The target is a bacterial (2Fe-2S)-binding protein.

Target sequence: MSWEAICLVSALPVNELQEFMTSDGALVIVMHNALDEIKVYQGLCPHQRRSLADGYLGNNLLTCAAHMWQFDLQNGKGVNGTDCNLASYPTKIDGDQLMIDASAVEANSLW

Starting nanobody, numbered sequentially along the chain: DVQLQASGGGSVQAGGSLRLSCVASQNVTSSGLMGWYRQVPGSQRERVALITIKYILYAGSVEGRFTISRDNAKNSIYLQMNNLKPEDSAVYYCRATYRAEYWGQGTQVTVSS

A model of the two together, with the target as the first chain:
């Protein structure tokens, strides 16, 4: 278990993806939704080496810009014919700091 | 609060080269996610290149022609743009995320046929 600060909660726009780097250099996406929940997932698309932050967000679905793979942002699961899930990061909040534990998380990748 | 200043834009003929620089007011290049974006009037800003401590990503349209690099001692990132094409004309912005998102002011790149 190795908690690290990834961003300020106050700096997160609601219902927009933000993109950050872990201390180990991995790309992550952060979603602060309208229900005041914060979800953190791998930032690289599991299908192609592409940032998910370049994708399209609508109806709680994240669509990767490359080949239109879709992920449900409530749980990171692939939907609508997508055969892979996003790896999720454990999170906690310490003051205004959003913390994640990246120590046991490997990004899913088919490439 | 991080401030980013981009420079190095200009006018060049197709096939030419330019080197963009982005200097941060704090040491964010070693710990932050850094990148270059571009925007043509009437279009959304698009990512050109992104650099982490582990890897580099490029847009497909610039791969093989553009190189992002980092100098942590100078709190800077660079974009070497070779074999420039008219479709590369845009305002180029540097971006950093370190605890929050920061954008530089743009620098204009114009490539004439």
């Amino acid at each position: 278990m190795s908690w690290e600060a990834i961003c300020l909660v106050s700096a997160l726009p609601v219902n927009e993806l933000q993109e950050f780097m872990t201390s180990d250099g991995a790309l992550v996406i952060v979603m602060h939704n309208a229900l005041d929940e914060i979800k953190v997932y791998q930032g690289l698309c599991p299908h192609q080496r592409r940032s998910l932050a370049d994708g399209y967000l609508g109806n709680n679905l994240l669509t990767c810009a490359a080949h239109m793979w879709q992920f449900d942002l409530q749980n990171g699961k692939g939907v609508n014919g997508t055969d892979c899930n996003l790896a999720s990061y454990p999170t906690k909040i310490d003051g205004d700091q959003l913390m994640i534990d990246a120590s046991a998380v490997e990004a899913n990748s088919l490439w | 609060d991080v401030q980013l200043q981009a420079s190095g834009g200009g006018s060049v003929q197709a096939g030419g080269s330019l080197r963009l620089s982005c200097v941060a007011s704090q040491n964010v290049t070693s710990s932050g996610l850094m990148g270059w974006y571009r925007q043509v009037p009437g279009s959304q800003r698009e990512r050109v290149a992104l650099i982490t401590i582990k890897y580099i990503l490029y847009a497909g349209s610039v791969e093989g022609r553009f190189t992002i690099s980092r100098d942590n001692a100078k709190n800077s990132i660079y974009l070497q743009m070779n074999n420039l094409k008219p479709e590369d004309s845009a305002v180029y912005y540097c971006r950093a995320t370190y605890r929050a998102e920061y954008w530089g002011q743009g620098t204009q790149v114009t490539v004439s046929s």

All structures and outcomes here are computed predictions, and none has been confirmed by experiment.

Design 1 makes G32A, L50I and I53V in the starting nanobody, the first template. Binder G32 in CDR1 grazes target M21, while in CDR2, L50 rests on target L27 and I53 on target M21, D24 and G25. The set is predicted to be unfavorable for binding and is dropped. A32 and I50 keep the old contacts, but the shorter V53 only brushes its partners, so looser packing there may contribute.

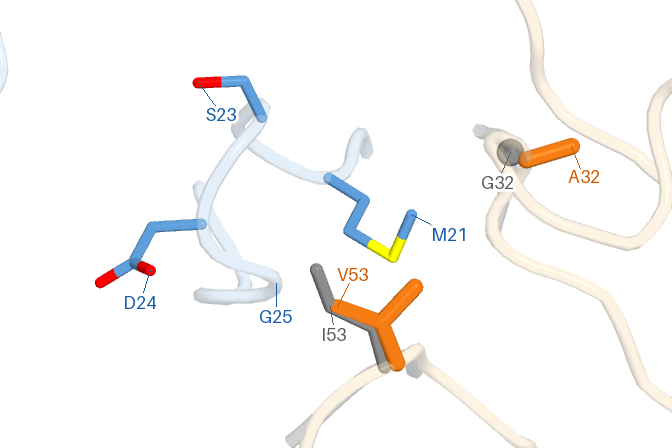
I53V and G32A near target M21, S23, D24 and G25, with old side chains gray, new ones orange and target residues blue. Each close-up shows one of several predicted models, with close polar atoms joined by dashes; the text follows the consensus of the predictions, so the two can differ.

Design 2 combines L33R, L57F and R99V, one in each CDR. L33 lies against target E19, F20 and L27, and L57 against target R49. R99 contacts target A5 and C7 and hydrogen-bonds to the target backbone at A5 and L8. With these mutations, the nanobody is expected to bind far worse, and the template stays. The variant cannot be placed reliably, so its contacts are unknown. A charge at 33, beside hydrophobic target side chains, is one possible cause.

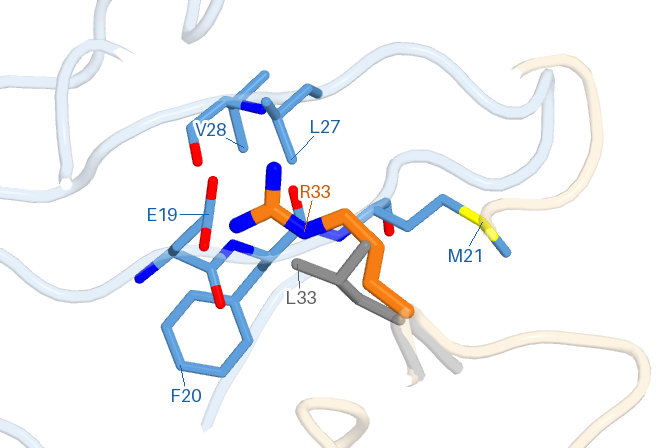
L33R, laid onto the template's pose, near target E19, F20, M21 and L27.

Design 3 makes L33I, T97N and E101P. L33 contacts target E19, F20 and L27. In CDR3, T97 hydrogen-bonds to the target E19 backbone and leans on target F20, and E101 skims target Q18. In the model, this variant looks like a far better binder and becomes the template. I33 adds target M21, N97 adds packing against target E19, and P101 lightly meets target A11, Q18 and F20. Binder R95 trades its salt bridge with target E19 for a hydrogen bond to target Q18. Binder T52 loses its hydrogen bond to the target G25 backbone, and I53 its packing against target D24. A closer fit at 33, or a stiffer and less acidic CDR3, may outweigh those losses.

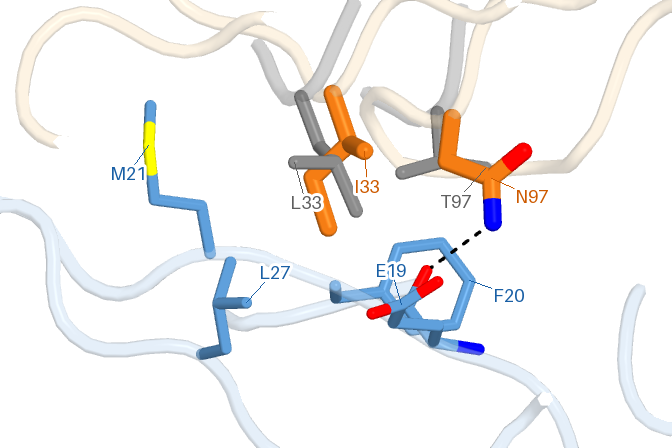
L33I and T97N beside target E19, F20, M21 and L27.

Design 4 makes I33Y, T52I and A100Y. I33 sits against target E19, F20, M21 and L27, T52 rests on target M21, and A100 just reaches target A11 and F20. The combination is computed to be strongly unfavorable for binding and is set aside. Y33 adds a hydrogen bond to the target E19 backbone, I52 gains target L27, and Y100 settles on target A11. However, binder R95 loses its bond to target Q18, and N97 its packing against target E19. The added bulk may displace CDR3.

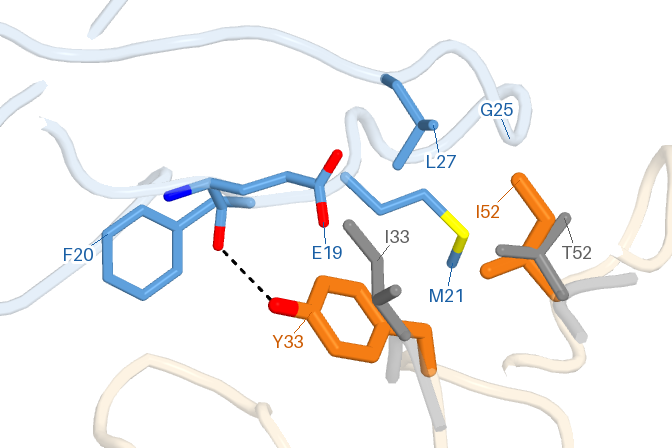
I33Y and T52I near target E19, F20, M21, G25 and L27.

Design 5 is the single mutation G32E, at a glycine in faint contact with target M21. With the glutamate in place, predicted binding is far worse, so the template keeps G32. E32 still only grazes target M21, and binder N97 loses its packing against target E19, which hardly explains so large a drop. The loop may need glycine's backbone freedom, or the acidic target may repel another negative charge.

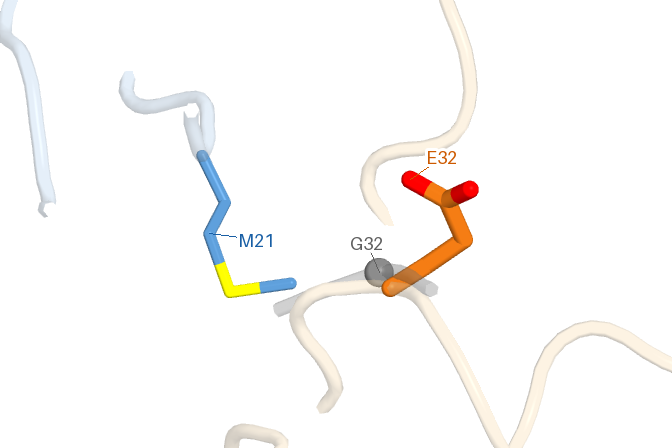
G32E next to target M21.

Design 6 makes R99F. The arginine lies against target A5, hydrogen-bonds to its backbone, and pairs backbone to backbone with target L8. As modelled, the variant looks like neither a better nor a worse binder than the template, which stays. F99 loses the bond to target A5 but packs against target A5 and C7, while binder N97 loses its packing against target E19. The bond to target L8 survives and needs no particular side chain, which may explain the tolerance.

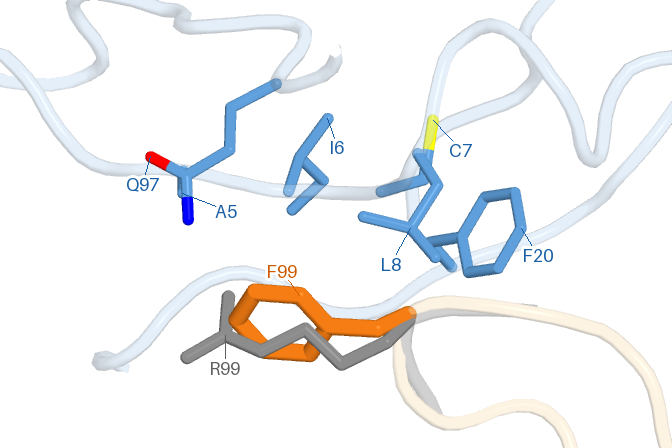
R99F near target A5, I6, C7 and L8.

Design 7 introduces S31Y, G32W and L57W. S31 and G32 both brush target M21, and L57 rests on target R49. These mutations are predicted to be highly unfavorable for binding and are not kept. No dependable pose emerges. Three large aromatics may be more than the interface can accommodate, particularly where one replaces a glycine.

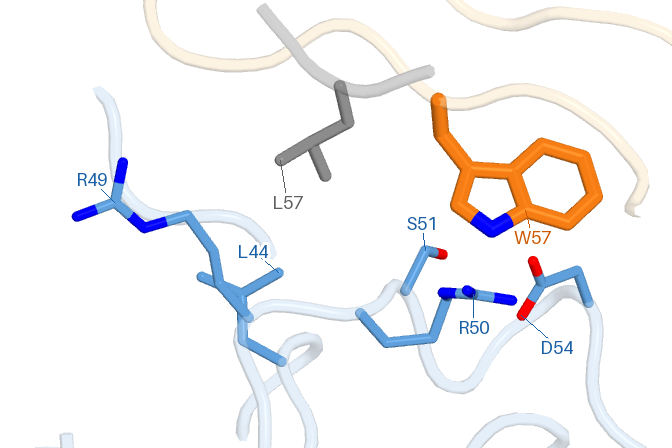
L57W near target L44, R49, R50, S51 and D54.

Design 8 makes I33P, L50I and Y55P. I33 contacts target E19, F20, M21 and L27, L50 now only skims target E19, and Y55 in CDR2 lies across target L27 and L44. With these changes, the nanobody is expected to bind much worse, and the template stands. P33 and I50 keep the same partners, but P55 merely brushes target R49. Binder K54 loses its packing against target G25, while P101 settles onto target Q18. Losing the aromatic ring probably hurts, and the new prolines may distort the backbone.

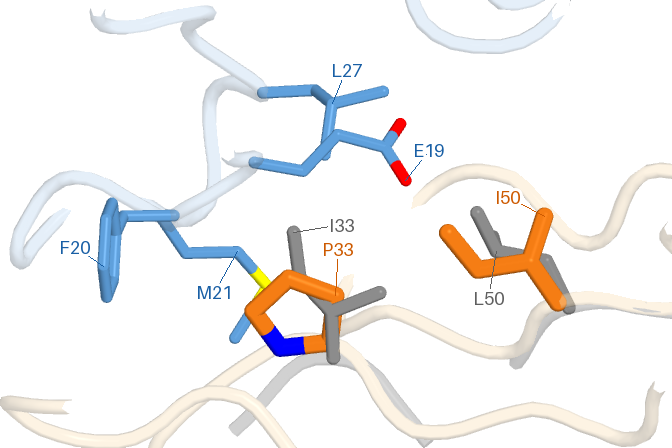
I33P and L50I beside target E19, F20, M21 and L27.

Design 9 combines I33A, K54G and L57F. I33 covers the target patch around F20 and M21, K54 leans on target G25, and L57 on target R49. The variant looks like a far worse binder than the template in the prediction and is discarded. Its placement is too uncertain to read contacts. Truncating positions 33 and 54 plausibly removes useful packing, though L57F may share the blame.

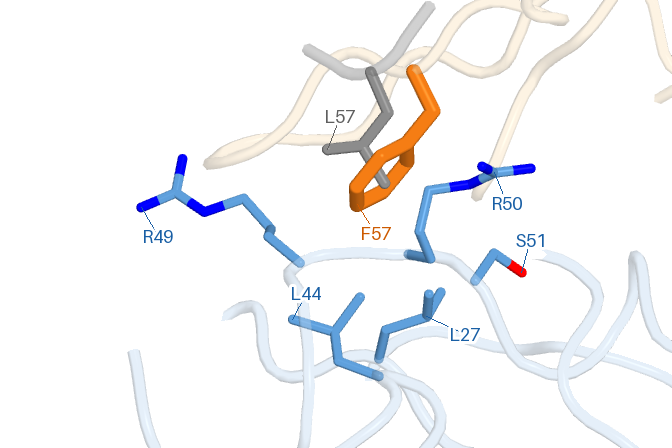
L57F near target L27, L44, R49, R50 and S51.

Design 10 is the reversion N97T. The asparagine hydrogen-bonds to the target E19 backbone and packs against target E19 and F20. The mutation is computed to be neutral for binding, and the template keeps N97. T97 retains only the packing against target F20, while binder R99 gains target C7. This suggests that the gain in design 3 owes more to L33I, E101P or both than to T97N.

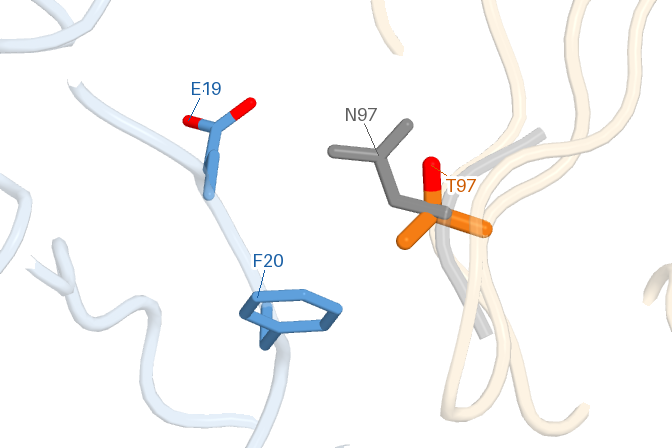
N97T beside target E19 and F20.

Design 11 makes I56W, A100V and P101G. All three old residues make only glancing contacts: I56 with target R49, A100 with target A11 and F20, and P101 with target A11, Q18 and F20. With the new set, the nanobody is predicted to bind worse, so nothing is carried forward. The W56 backbone hydrogen-bonds to target R49 and V100 packs against target L8 and A11, but G101 has no lasting contact. Binder R95 loses its bond to target Q18, and N97 its packing against target E19. Glycine in place of proline may loosen CDR3.

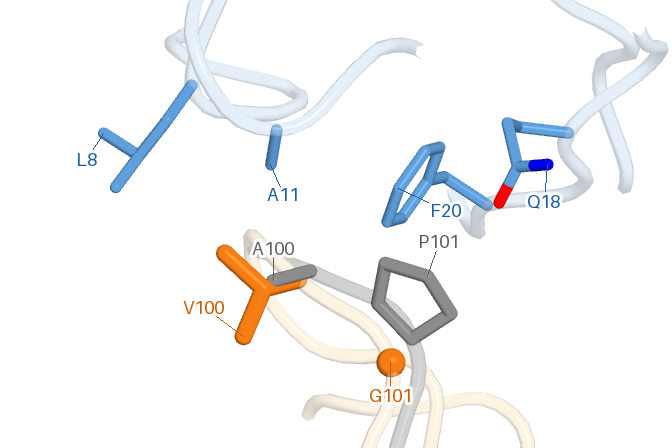
A100V and P101G near target L8, A11, Q18 and F20.

Design 12 makes T52A, at a CDR2 threonine that rests on target M21. The modelled variant looks like a better binder than the template and replaces it. A52 only brushes target M21 and L27, but binder K54 gains a hydrogen bond to the target D24 backbone. The smaller side chain probably lets the loop settle into a position where that bond can form.

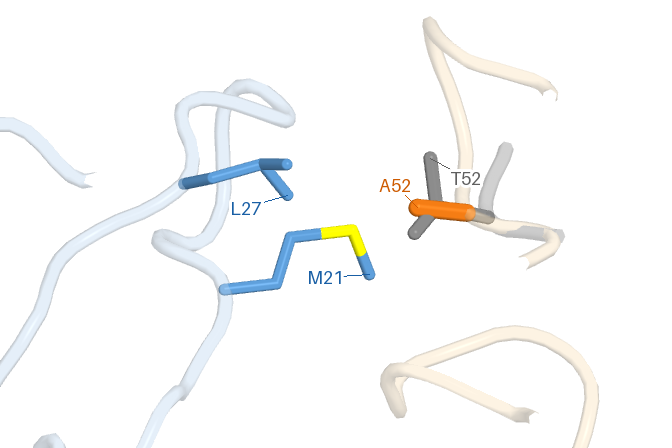
T52A beside target M21 and L27.

Design 13 makes S31N, where the serine just reaches target M21. The mutation is predicted to be neutral for binding and is not adopted. N31 makes the same slight contact, and binder I53 loses its packing against target G25. Exchanging small polar residues at the rim of the interface seems to matter little.

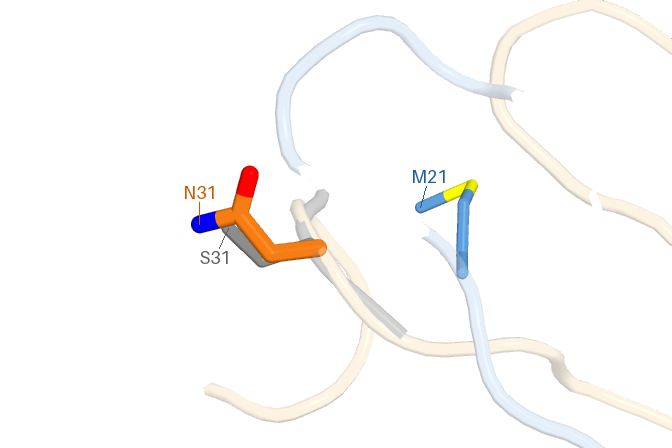
S31N next to target M21.

Design 14 combines L50R, Y55M and A100P. L50 grazes target E19, Y55 lies on target L27 and L44, and A100 skims target A11 and F20. With these in place, expected binding is far worse, and the template is unchanged. The model gives no trustworthy pose. Crowding by the arginine, loss of the tyrosine ring and a second consecutive proline in CDR3 are all possible causes.

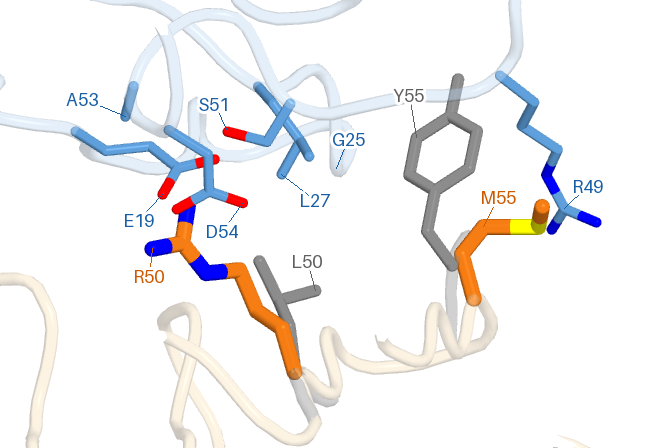
Y55M and L50R, laid onto the template's pose, near target E19, L27, R49 and D54.

Design 15 makes T29V, S31K and I53L. T29 in CDR1 has no stable target contact, S31 brushes target M21, and I53 packs against target M21 and G25. In the prediction, the variant looks like a better binder and becomes the template. Each new residue has the same contacts as the old, so these do not explain the gain. Leucine may fit more comfortably, or K31 may complement the target's net negative charge.

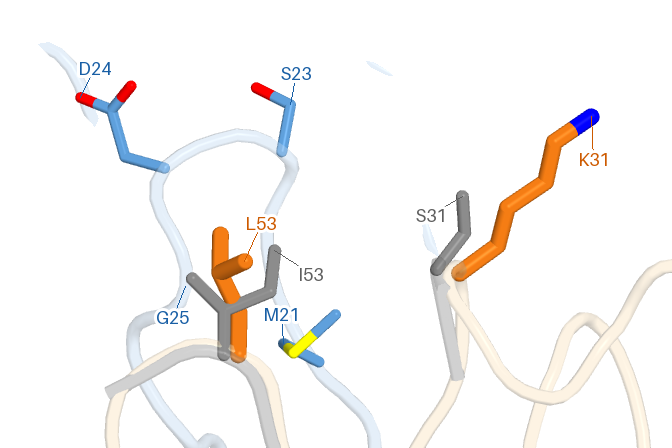
I53L and S31K near target M21, S23, D24 and G25.

Design 16 makes I33L, L53K and R99L. I33 contacts target E19, F20, M21 and L27, L53 rests on target M21 and G25, and R99 shares a backbone hydrogen bond with target L8. The trio is computed to be strongly unfavorable for binding and is dropped. K53 adds a hydrogen bond to the target S23 backbone and L99 packs against target A5 and C7, but L33 loses target M21 and binder K54 its packing against target G25. The result fits a preference for isoleucine at 33, as in design 3, although neither design isolates it.

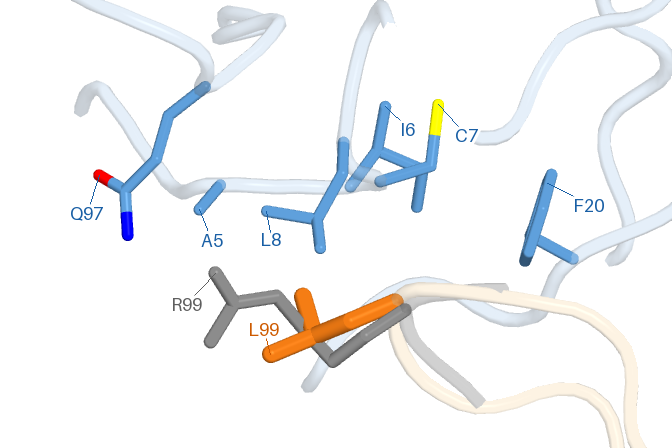
R99L near target A5, I6, C7 and L8.

Design 17 makes L50A, at a leucine in marginal contact with target E19. With alanine there, the nanobody is predicted to bind about the same, and the template keeps L50. A50 makes no persistent target contact, suggesting that the leucine contributes little in this pose.

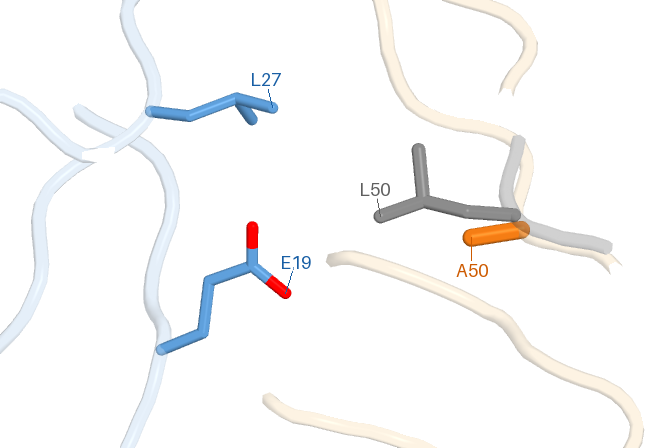
L50A near target E19 and L27.

The best overall is design 15, which carries T29V, S31K, L33I, T52A, I53L, T97N and E101P. It is predicted to bind far better than the starting nanobody, and its interface is modelled with confidence.

Final sequence: DVQLQASGGGSVQAGGSLRLSCVASQNVVSKGIMGWYRQVPGSQRERVALIALKYILYAGSVEGRFTISRDNAKNSIYLQMNNLKPEDSAVYYCRANYRAPYWGQGTQVTVSS

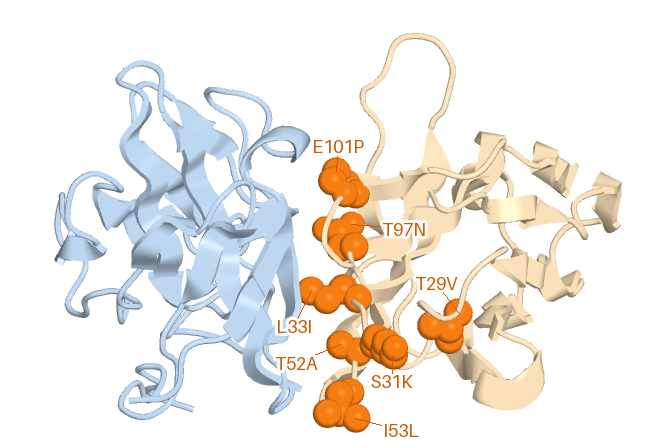
The final complex, with the target pale blue, the binder pale orange and side chains that differ from the start as orange spheres.

The predictions favor a binder that covers target F20, M21 and L27 with a medium-sized hydrophobic residue at position 33, isoleucine in the best designs. In CDR2 they favor a small residue at 52, the only gain traced to a single mutation. Around it, an aliphatic residue at 53 meets target M21 and G25, K54 bonds to the target D24 backbone, aromatic Y55 covers target L27, L44 and R49, and L57 also rests on target R49.

Polar contacts complete the modelled interface. Framework R47 forms salt bridges with target E19 and D54 and a hydrogen bond to target S51, and binder R95 bonds to target Q18, though neither arginine is tested by mutation. CDR3 holds the target backbone at E19 and L8 through binder positions 97 and 99, and the best designs have proline at 101. The binder tolerates N31, A50, T97 and F99 individually.

The predictions disfavor glutamate at binder position 32, and every design that replaces G32, Y55 or L57 fares worse, the latter two always alongside other mutations. The same caution applies to combinations that put a charged, aromatic, very small or proline residue at 33. Extra contacts are not enough on their own, since several designs that gain a hydrogen bond while disturbing established contacts are predicted to bind worse.